# Sequence changes in a minibinder against ureidoglycolate hydrolase

The target was ureidoglycolate hydrolase from Selaginella moellendorffii.

Target sequence: MLGSIPALGDIARARLKLRAVPVTEENFNLANGIPRFYLMELKKTGLRFKRITHHARVTQCLGSVGAHPWYMAVSPPSIVDPSSQHEGAVRSNAGGHYYLPPSHASVQVFKIDGPRFINLNEGTWHAGPLFGDRDSMVFYNLELSDTNVVDHTTHVFKDDVLIED

Starting binder sequence: RRRFFTITLILEVPADSADIELDNGNYRYYNDDGREVDVHIYFRLTELDRRSEDTVRYEVTIIFVIDED

The two are predicted to dock like this:
Amino acid sequence: MLGSIPALGDIARARLKLRAVPVTEENFNLANGIPRFYLMELKKTGLRFKRITHHARVTQCLGSVGAHPWYMAVSPPSIVDPSSQHEGAVRSNAGGHYYLPPSHASVQVFKIDGPRFINLNEGTWHAGPLFGDRDSMVFYNLELSDTNVVDHTTHVFKDDVLIED
Amino acid sequence: RRRFFTITLILEVPADSADIELDNGNYRYYNDDGREVDVHIYFRLTELDRRSEDTVRYEVTIIFVIDED
């Protein structure tokens, strides 16, 4: 995994971008189903991932109940119109829409701490919450009741993406 | 020890009901310090406008009350 650059291998690295993520009021589009607010307890993952996911029909509010920092890897939306002849487009098994696979180069990582939450717009690729310095953390999540059943499009990178803090 | 925080969201939802599924019960867990934590969640909704016959916008304030031993 270490030492993978285009000349030396296939393993990609994502650099942590340290920035203040302001807490803002955002419009969340939950009109396509039944909104569901719930808590989830997640076990540590380490600062690495291989799978990245998008939801095409909902905006998602996600934050930590605690004050400990956590990380979210994101990549821009890549849903495409099938009539526009996009080379390499893939049809989602979950929603039937078409998308271009995300690339390692487009991945950005954000560090979130304190009472902040993130807004994941429709189609935004995300991996996380990621954290490694605790056994578990509790998160709150707002999406649709069926998002993880019918609106869960996953891309698997060839190799693990490592996050450098 | 008790602390709380809030978040405020503007949600566009179906107009025929304000059906937001919520886990309203106590969520109890142990943090890394071995302390028991209880989380209680409360919603306050204020209708902002009706966008159509089918959609309405709400300002939703979500209140987290966190009791840590």
């Amino acid at each position: 995994m270490l030492g993978s650059i285009p000349a030396l291998g296939d393993i990609a690295r994502a650099r942590l971008k340290l920035r203040a993520v302001p807490v803002t009021e955002e419009n969340f589009n939950l009109a396509n189903g039944i909104p569901r607010f719930y808590l989830m307890e997640l076990k540590k993952t380490g600062l690495r991932f291989k799978r990245i996911t998008h939801h095409a029909r909902v905006t998602q509010c996600l934050g930590s109940v605690g004050a400990h920092p956590w990380y979210m890897a994101v990549s821009p939306p890549s849903i495409v119109d099938p009539s526009s002849q996009h080379e390499g487009a893939v049809r989602s098994n979950a929603g039937g829409h078409y998308y271009l696979p995300p690339s390692h180069a487009s991945v950005q990582v954000f560090k979130i701490d304190g009472p902040r939450f993130i807004n994941l717009n429709e189609g935004t690729w995300h991996a996380g919450p990621l954290f490694g310095d605790r056994d578990s953390m509790v998160f709150y999540n707002l999406e649709l009741s069926d998002t993880n059943v019918v609106d869960h499009t996953t891309h698997v990178f060839k190799d693990d993406v490592l996050i450098e803090d | 020890r008790r602390r709380f925080f809030t978040i405020t969201l503007i949600l566009e939802v179906p107009a025929d009901s304000a059906d937001i599924e919520l886990d309203n019960g106590n969520y109890r867990y142990y943090n890394d310090d071995g302390r028991e934590v209880d989380v209680h969640i409360y919603f306050r909704l204020t209708e902002l406008d009706r966008r159509s016959e089918d959609t309405v916008r709400y300002e939703v304030t979500i209140i987290f009350v966190i009791d840590e031993d």

None of these binders was made or assayed; all structures and outcomes are predictions.

## Phe4Val, Ser17Gln, Thr55Lys

For a binder with valine in place of Phe4, glutamine in place of Ser17 and lysine in place of Thr55, predicted binding was far lower than for the starting sequence. The design could not be placed reliably on the target. Positions 4 and 17 had made no consistent contact, and Thr55 had only grazed target Ala31, so the contacts did not explain the loss.

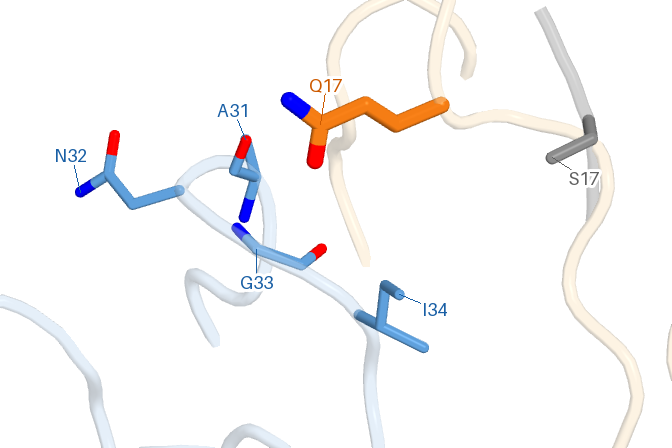
Glutamine in place of Ser17, overlaid on the parent's pose near target Ala31 and Asn32, with the old side chain gray, the new one orange and target residues blue. These views use one predicted model apiece and draw its polar contacts as dashes; some don't hold up in repeat predictions, and the text doesn't count them.

## Arg3Leu, Leu9Trp, Asp19Leu, Ile41Trp

Leucine in place of Arg3 and Asp19, with tryptophan in place of Leu9 and Ile41, was likely a major setback. No dependable binding mode emerged. Binder Leu9, on the first strand, had nestled against target Phe28, Cys61 and Phe117, and Ile41 against target Phe37 and Leu39. Either site may have lacked room for tryptophan.

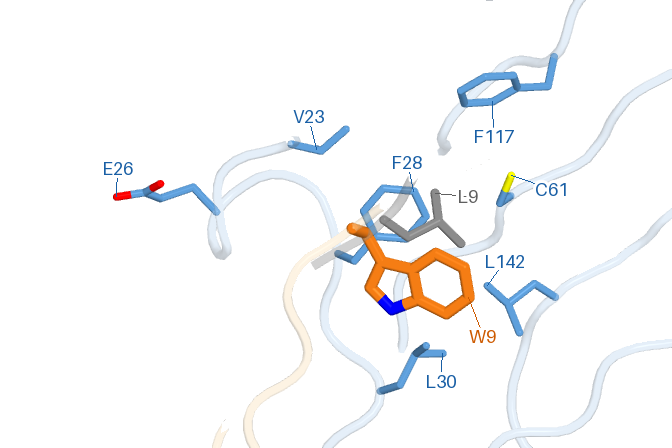
Tryptophan in place of Leu9, near target Phe28, Cys61 and Phe117.

## Leu9Ile, Glu12Leu, Phe64Trp

Given isoleucine in place of Leu9, leucine in place of Glu12 and tryptophan in place of Phe64, the design was expected to fall far short of the parent sequence in binding. Its placement was uncertain. Isoleucine branches closer to the backbone than leucine, and tryptophan enlarges a ring that had rested on target Phe37 and Tyr140, so shape may have mattered even where hydrophobicity was preserved.

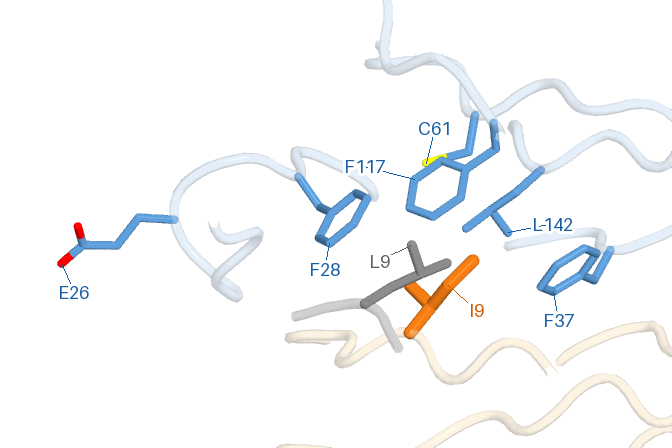
Isoleucine in place of Leu9, near target Phe28, Cys61 and Phe117.

## Phe5Tyr, Pro14Arg, Asp23Asn, Ile66Asn

With tyrosine in place of Phe5, arginine in place of Pro14 and asparagine in place of Asp23 and Ile66, the model expected greatly diminished binding. It found no convincing complex. Binder Phe5 and Ile66 had both covered target Val65, and more polar replacements may have suited that hydrophobic spot poorly. The backbone hydrogen bond between binder Asp23 and target Phe37 should in principle have been available to asparagine too.

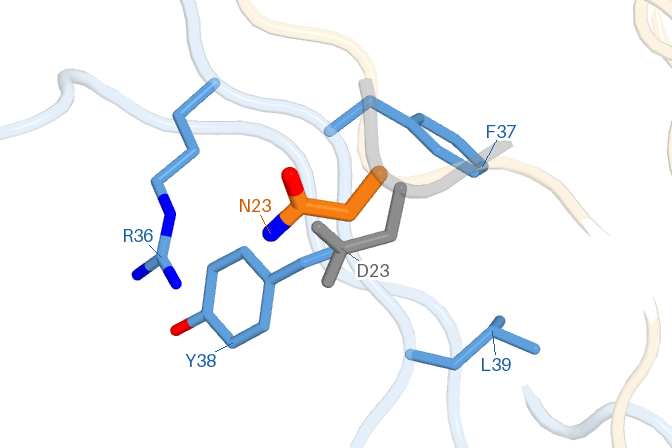
Asparagine in place of Asp23, near target Phe37 and Tyr38.

## Leu9Tyr, Asp32Thr, Arg57Tyr

For tyrosine in place of Leu9 and Arg57, with threonine in place of Asp32, computed binding was much lower. The bound arrangement was unresolved. Neutral threonine could not reproduce the salt bridge from binder Asp32 to target Arg134, and tyrosine brought bulk and a hydroxyl to a position facing hydrophobic residues. Either could have contributed.

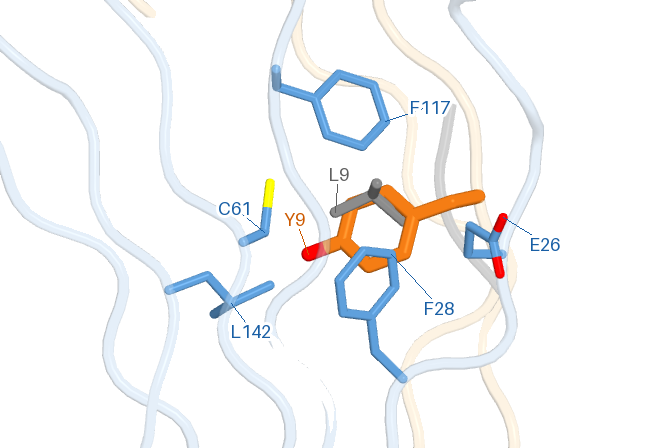
Tyrosine in place of Leu9, overlaid on the parent's pose near target Phe28, Cys61 and Phe117.

## Ile10Leu, Glu12Leu

Leucine in place of both Ile10 and Glu12 was likely a large setback, and no trustworthy placement was predicted. These binder positions had formed backbone hydrogen bonds along target Phe28, Leu30 and Ala31. Such bonds need no particular side chain, but leucine favors strands less than isoleucine does, so the change at position 10 may have loosened the pairing.

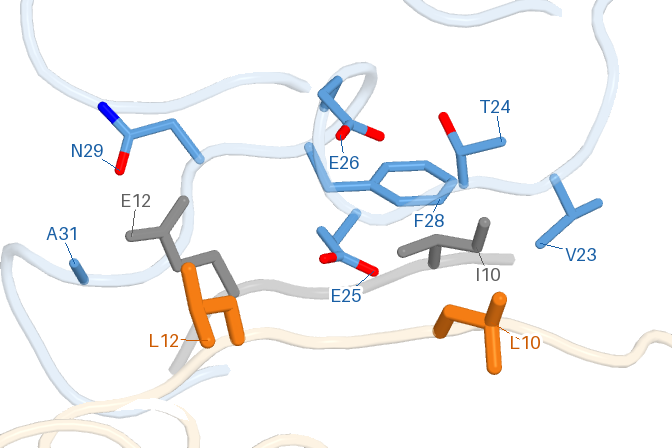
Leucine in place of Ile10 and Glu12, near target Glu26, Phe28 and Ala31.

## Ile20Leu, Asn26Thr, Arg35Asn

Given leucine in place of Ile20, threonine in place of Asn26 and asparagine in place of Arg35, the design was expected to surpass the parent sequence in binding. It became the new parent.

The changed residues offered little explanation: Leu20 touched target Pro35 more lightly than isoleucine had, and the other two made no lasting contact. Elsewhere, binder Asp32 gained hydrogen bonds to target Ser136 and the backbone of target Asp135, while binder Asp23 and Tyr27 lost theirs to target Phe37 and Glu41. The benefit may have been indirect.

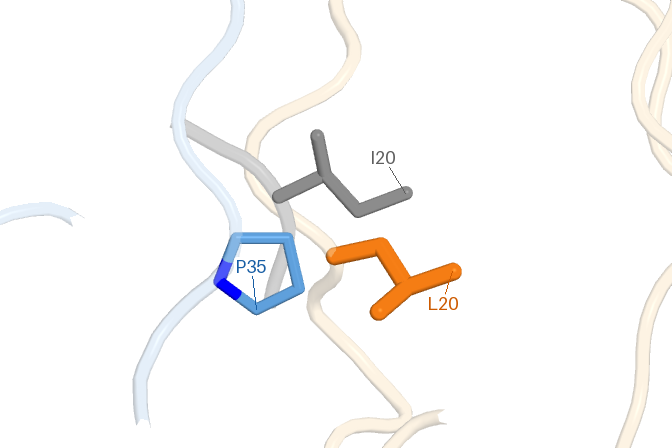
Leucine in place of Ile20, beside target Pro35.

## Leu11Phe, Pro14Tyr

With phenylalanine in place of Leu11 and tyrosine in place of Pro14, the model expected sharply diminished binding and could not settle on an orientation. Binder Leu11 had fitted among target Phe28, Leu30 and Leu142, while Pro14 had lain against target Ala31. Aromatic rings may have crowded the paired strand away from the target.

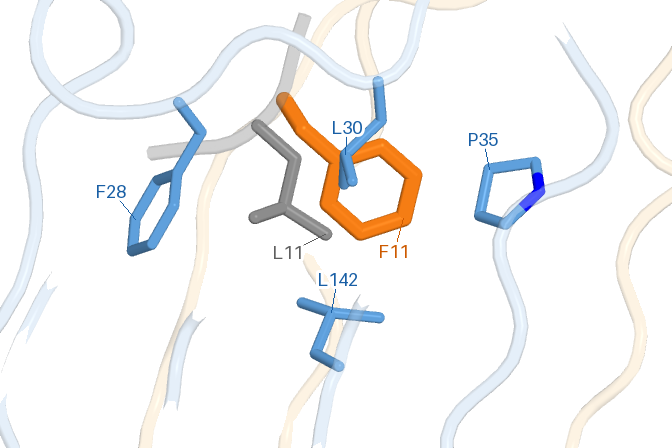
Phenylalanine in place of Leu11, near target Phe28, Leu30 and Leu142.

## Leu11Met, Glu12Lys, Phe64Leu

For methionine in place of Leu11, lysine in place of Glu12 and leucine in place of Phe64, predicted binding was far lower. Lys12 kept the backbone hydrogen bonds, but Met11 lost target Phe28 and Leu142, meeting target Leu30 and Pro35. The smaller Leu64 scarcely reached target Phe37 and Tyr140. Binder Leu9 also traded target Cys61 and Phe117 for Leu142. Strand pairing apparently could not make up for poorer hydrophobic packing.

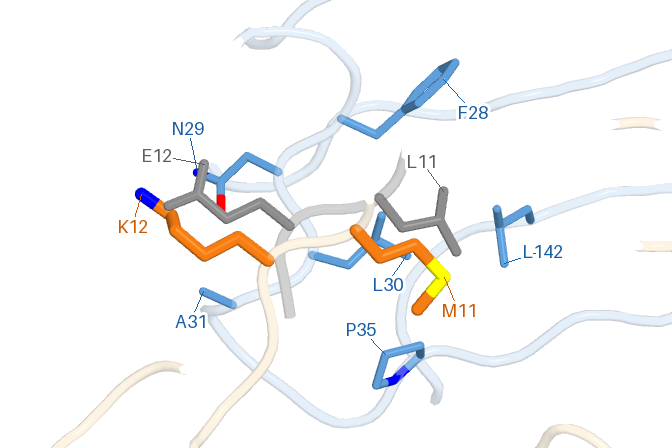
Lysine in place of Glu12 and methionine in place of Leu11, near target Phe28, Leu30 and Ala31.

## Phe5Ser, Tyr30Ile, Phe43Val, Ile62Trp

Serine in place of Phe5, isoleucine in place of Tyr30, valine in place of Phe43 and tryptophan in place of Ile62 were likely a severe setback. No reliable complex was predicted. Serine removed a ring that had contacted target Pro115 and Tyr140. Binder positions 43 and 62 had both met target Phe37, and shrinking one while enlarging the other may have spoiled that fit.

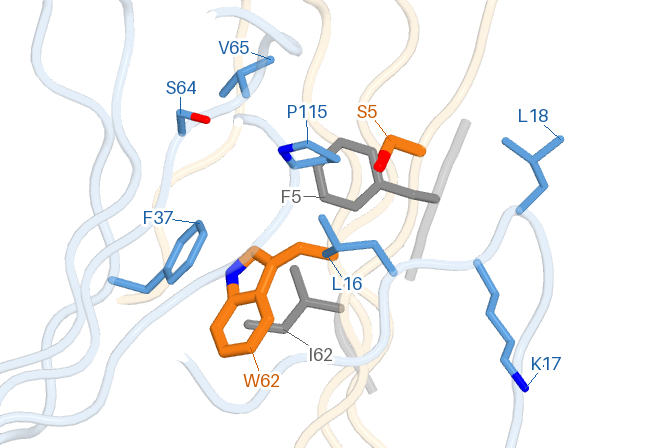
Serine in place of Phe5 and tryptophan in place of Ile62, with target Phe37, Val65 and Pro115.

## Ile7Ser, Leu11Phe, Val13Thr, Phe64Trp

Given serine in place of Ile7, phenylalanine in place of Leu11, threonine in place of Val13 and tryptophan in place of Phe64, binding was expected to fall far short of the parent's. The design's position remained unclear. Small, polar serine probably could not cover target Phe117 and Tyr140 as Ile7 had. Phe11 and Trp64 had each appeared in an earlier losing design, though never alone.

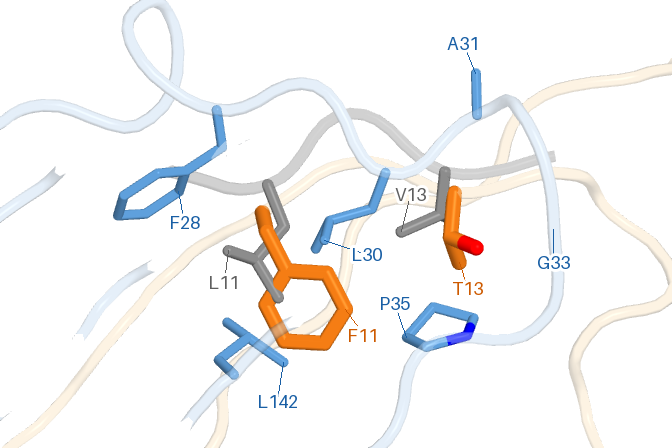
Phenylalanine in place of Leu11 and threonine in place of Val13, near target Phe28, Leu30 and Pro35.

## Glu12Thr, Pro14Ala

With threonine in place of Glu12 and alanine in place of Pro14, the model expected improved binding, and both changes were carried forward. Thr12 retained the backbone hydrogen bonds to target Phe28, Leu30 and Ala31. Ala14 only brushed target Ala31, and binder Val13 lost its contact with target Pro35, so added packing did not account for the gain. Threonine favors strands and proline restricts the backbone, so the pair may have eased the strand into its bound shape.

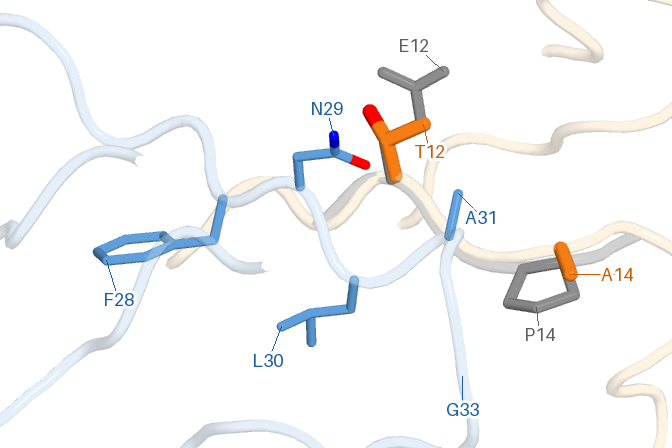
Threonine in place of Glu12 and alanine in place of Pro14, near target Phe28, Leu30 and Ala31.

## Leu22Phe, Asn24Asp, Gly25Gln, Ile41Val

For phenylalanine in place of Leu22, aspartate in place of Asn24, glutamine in place of Gly25 and valine in place of Ile41, predicted binding was higher. This design became the parent sequence.

Binder Leu22, in a loop, had hardly reached target Phe37, whereas the larger Phe22 lay against target Pro35, Phe37 and Leu142. Gln25 made new contact with target Phe37 and hydrogen-bonded to its backbone, and Val41 met target Leu39 as well as Phe37. Asp24 made no steady contact, while binder Tyr27 regained its hydrogen bond to target Glu41. Fuller enclosure of target Phe37 plausibly helped, although no single change could be credited.

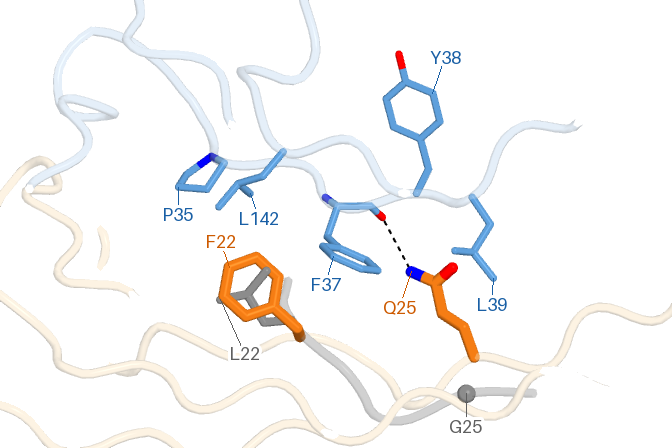
Phenylalanine in place of Leu22 and glutamine in place of Gly25, near target Pro35, Phe37 and Leu142.

## Leu9Asn, Leu11Val, Thr12Tyr, Asp32Lys

Asparagine in place of Leu9, valine in place of Leu11, tyrosine in place of Thr12 and lysine in place of Asp32 were likely a major setback. The prediction gave no credible binding mode. Of the leucines contacting target Phe28, one became polar and the other shorter. Lysine also put a positive charge where aspartate had paired with target Arg134, possibly turning attraction into repulsion.

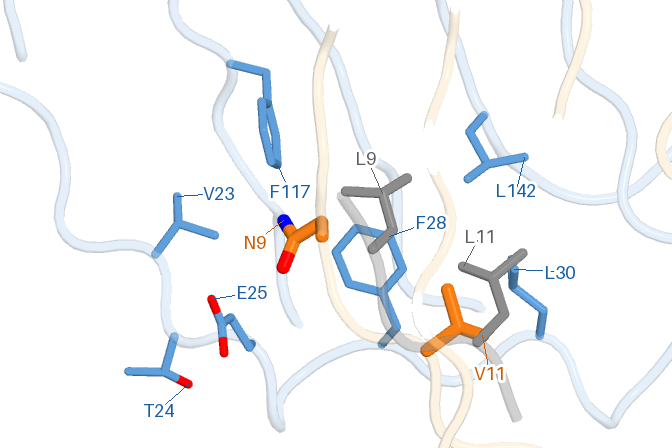
Asparagine in place of Leu9 and valine in place of Leu11, near target Phe28, Phe117 and Leu142.

## Ala14Phe, Leu20Ile, Arg57Asn

Given phenylalanine in place of Ala14, isoleucine in place of Leu20 and asparagine in place of Arg57, the design was expected to bind far less well than the parent sequence. Phe14 still contacted target Ala31, but position 20 lost target Pro35, and position 57 lost a glancing contact with target Asn27. Since binder Val13 and Glu21 gained packing, the contacts did not readily explain so large a drop.

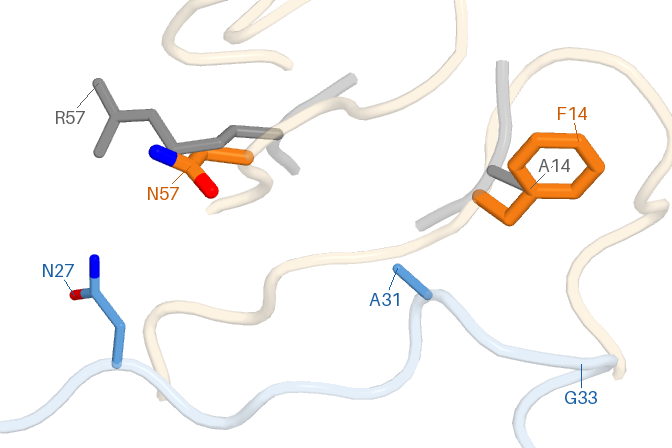
Phenylalanine in place of Ala14 and asparagine in place of Arg57, with target Asn27 and Ala31.

## Thr8Ala, Leu9Met, Ala14Arg, Phe22Tyr

With alanine in place of Thr8, methionine in place of Leu9, arginine in place of Ala14 and tyrosine in place of Phe22, the model expected greatly diminished binding. Met9 kept target Phe28 but lost Cys61 and Phe117. Tyr22 kept target Phe37 but lost Pro35 and Leu142, perhaps because its hydroxyl suited that nonpolar surface poorly. Binder Gln25 also let go of target Phe37, while contacts at positions 8 and 14 changed little.

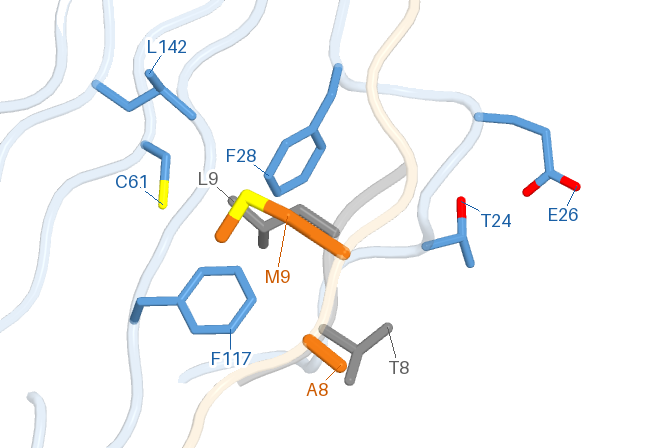
Methionine in place of Leu9 and alanine in place of Thr8, near target Thr24, Phe28 and Phe117.

## What the predictions favored

The best design combined Thr12, Ala14, Leu20, Phe22, Asp24, Gln25, Thr26, Asn35 and Val41. It was predicted to bind far better than the starting sequence, with a confidently modelled interface.

Final binder sequence: RRRFFTITLILTVAADSADLEFDDQTYRYYNDDGNEVDVHVYFRLTELDRRSEDTVRYEVTIIFVIDED

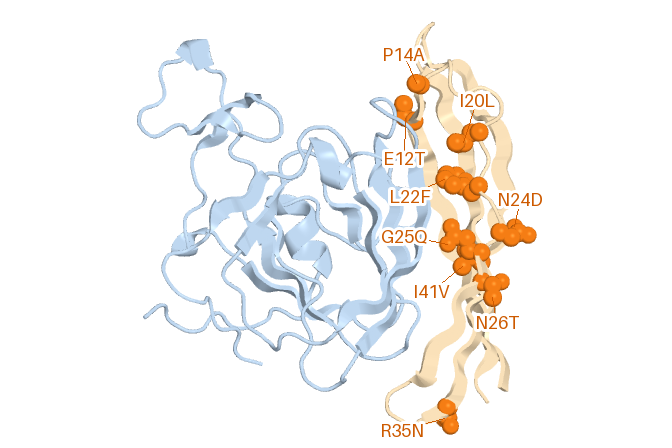
The final complex, with the target pale blue, the binder pale orange and side chains that differ from the start as orange spheres.

The predictions favored a first strand that paired through its backbone, at positions 10 and 12, with target Glu26, Phe28, Leu30 and Ala31. Along that strand, binder Phe5, Ile7, Leu9 and Leu11 covered a hydrophobic surface that included target Phe28, Phe117, Tyr140 and Leu142. Threonine at position 12 together with a small residue at 14 suited the strand's end.

They also favored surrounding target Phe37 with binder aromatics at positions 22, 43 and 64, aliphatic residues at 41 and 62, and a hydrogen-bonding glutamine at 25. Binder Tyr27 supplied a hydrogen bond to target Glu41, and binder Asp32 a negative charge for target Arg134.

The predictions disfavored every design that replaced binder Leu9, Leu11 or Phe64, even with another hydrophobic residue. The same held for designs with more polar residues at 5, 7 or 66, a large residue at 14, or no aspartate at 32. All these changes came in groups, so the cautions apply more firmly to the combinations than to any one position.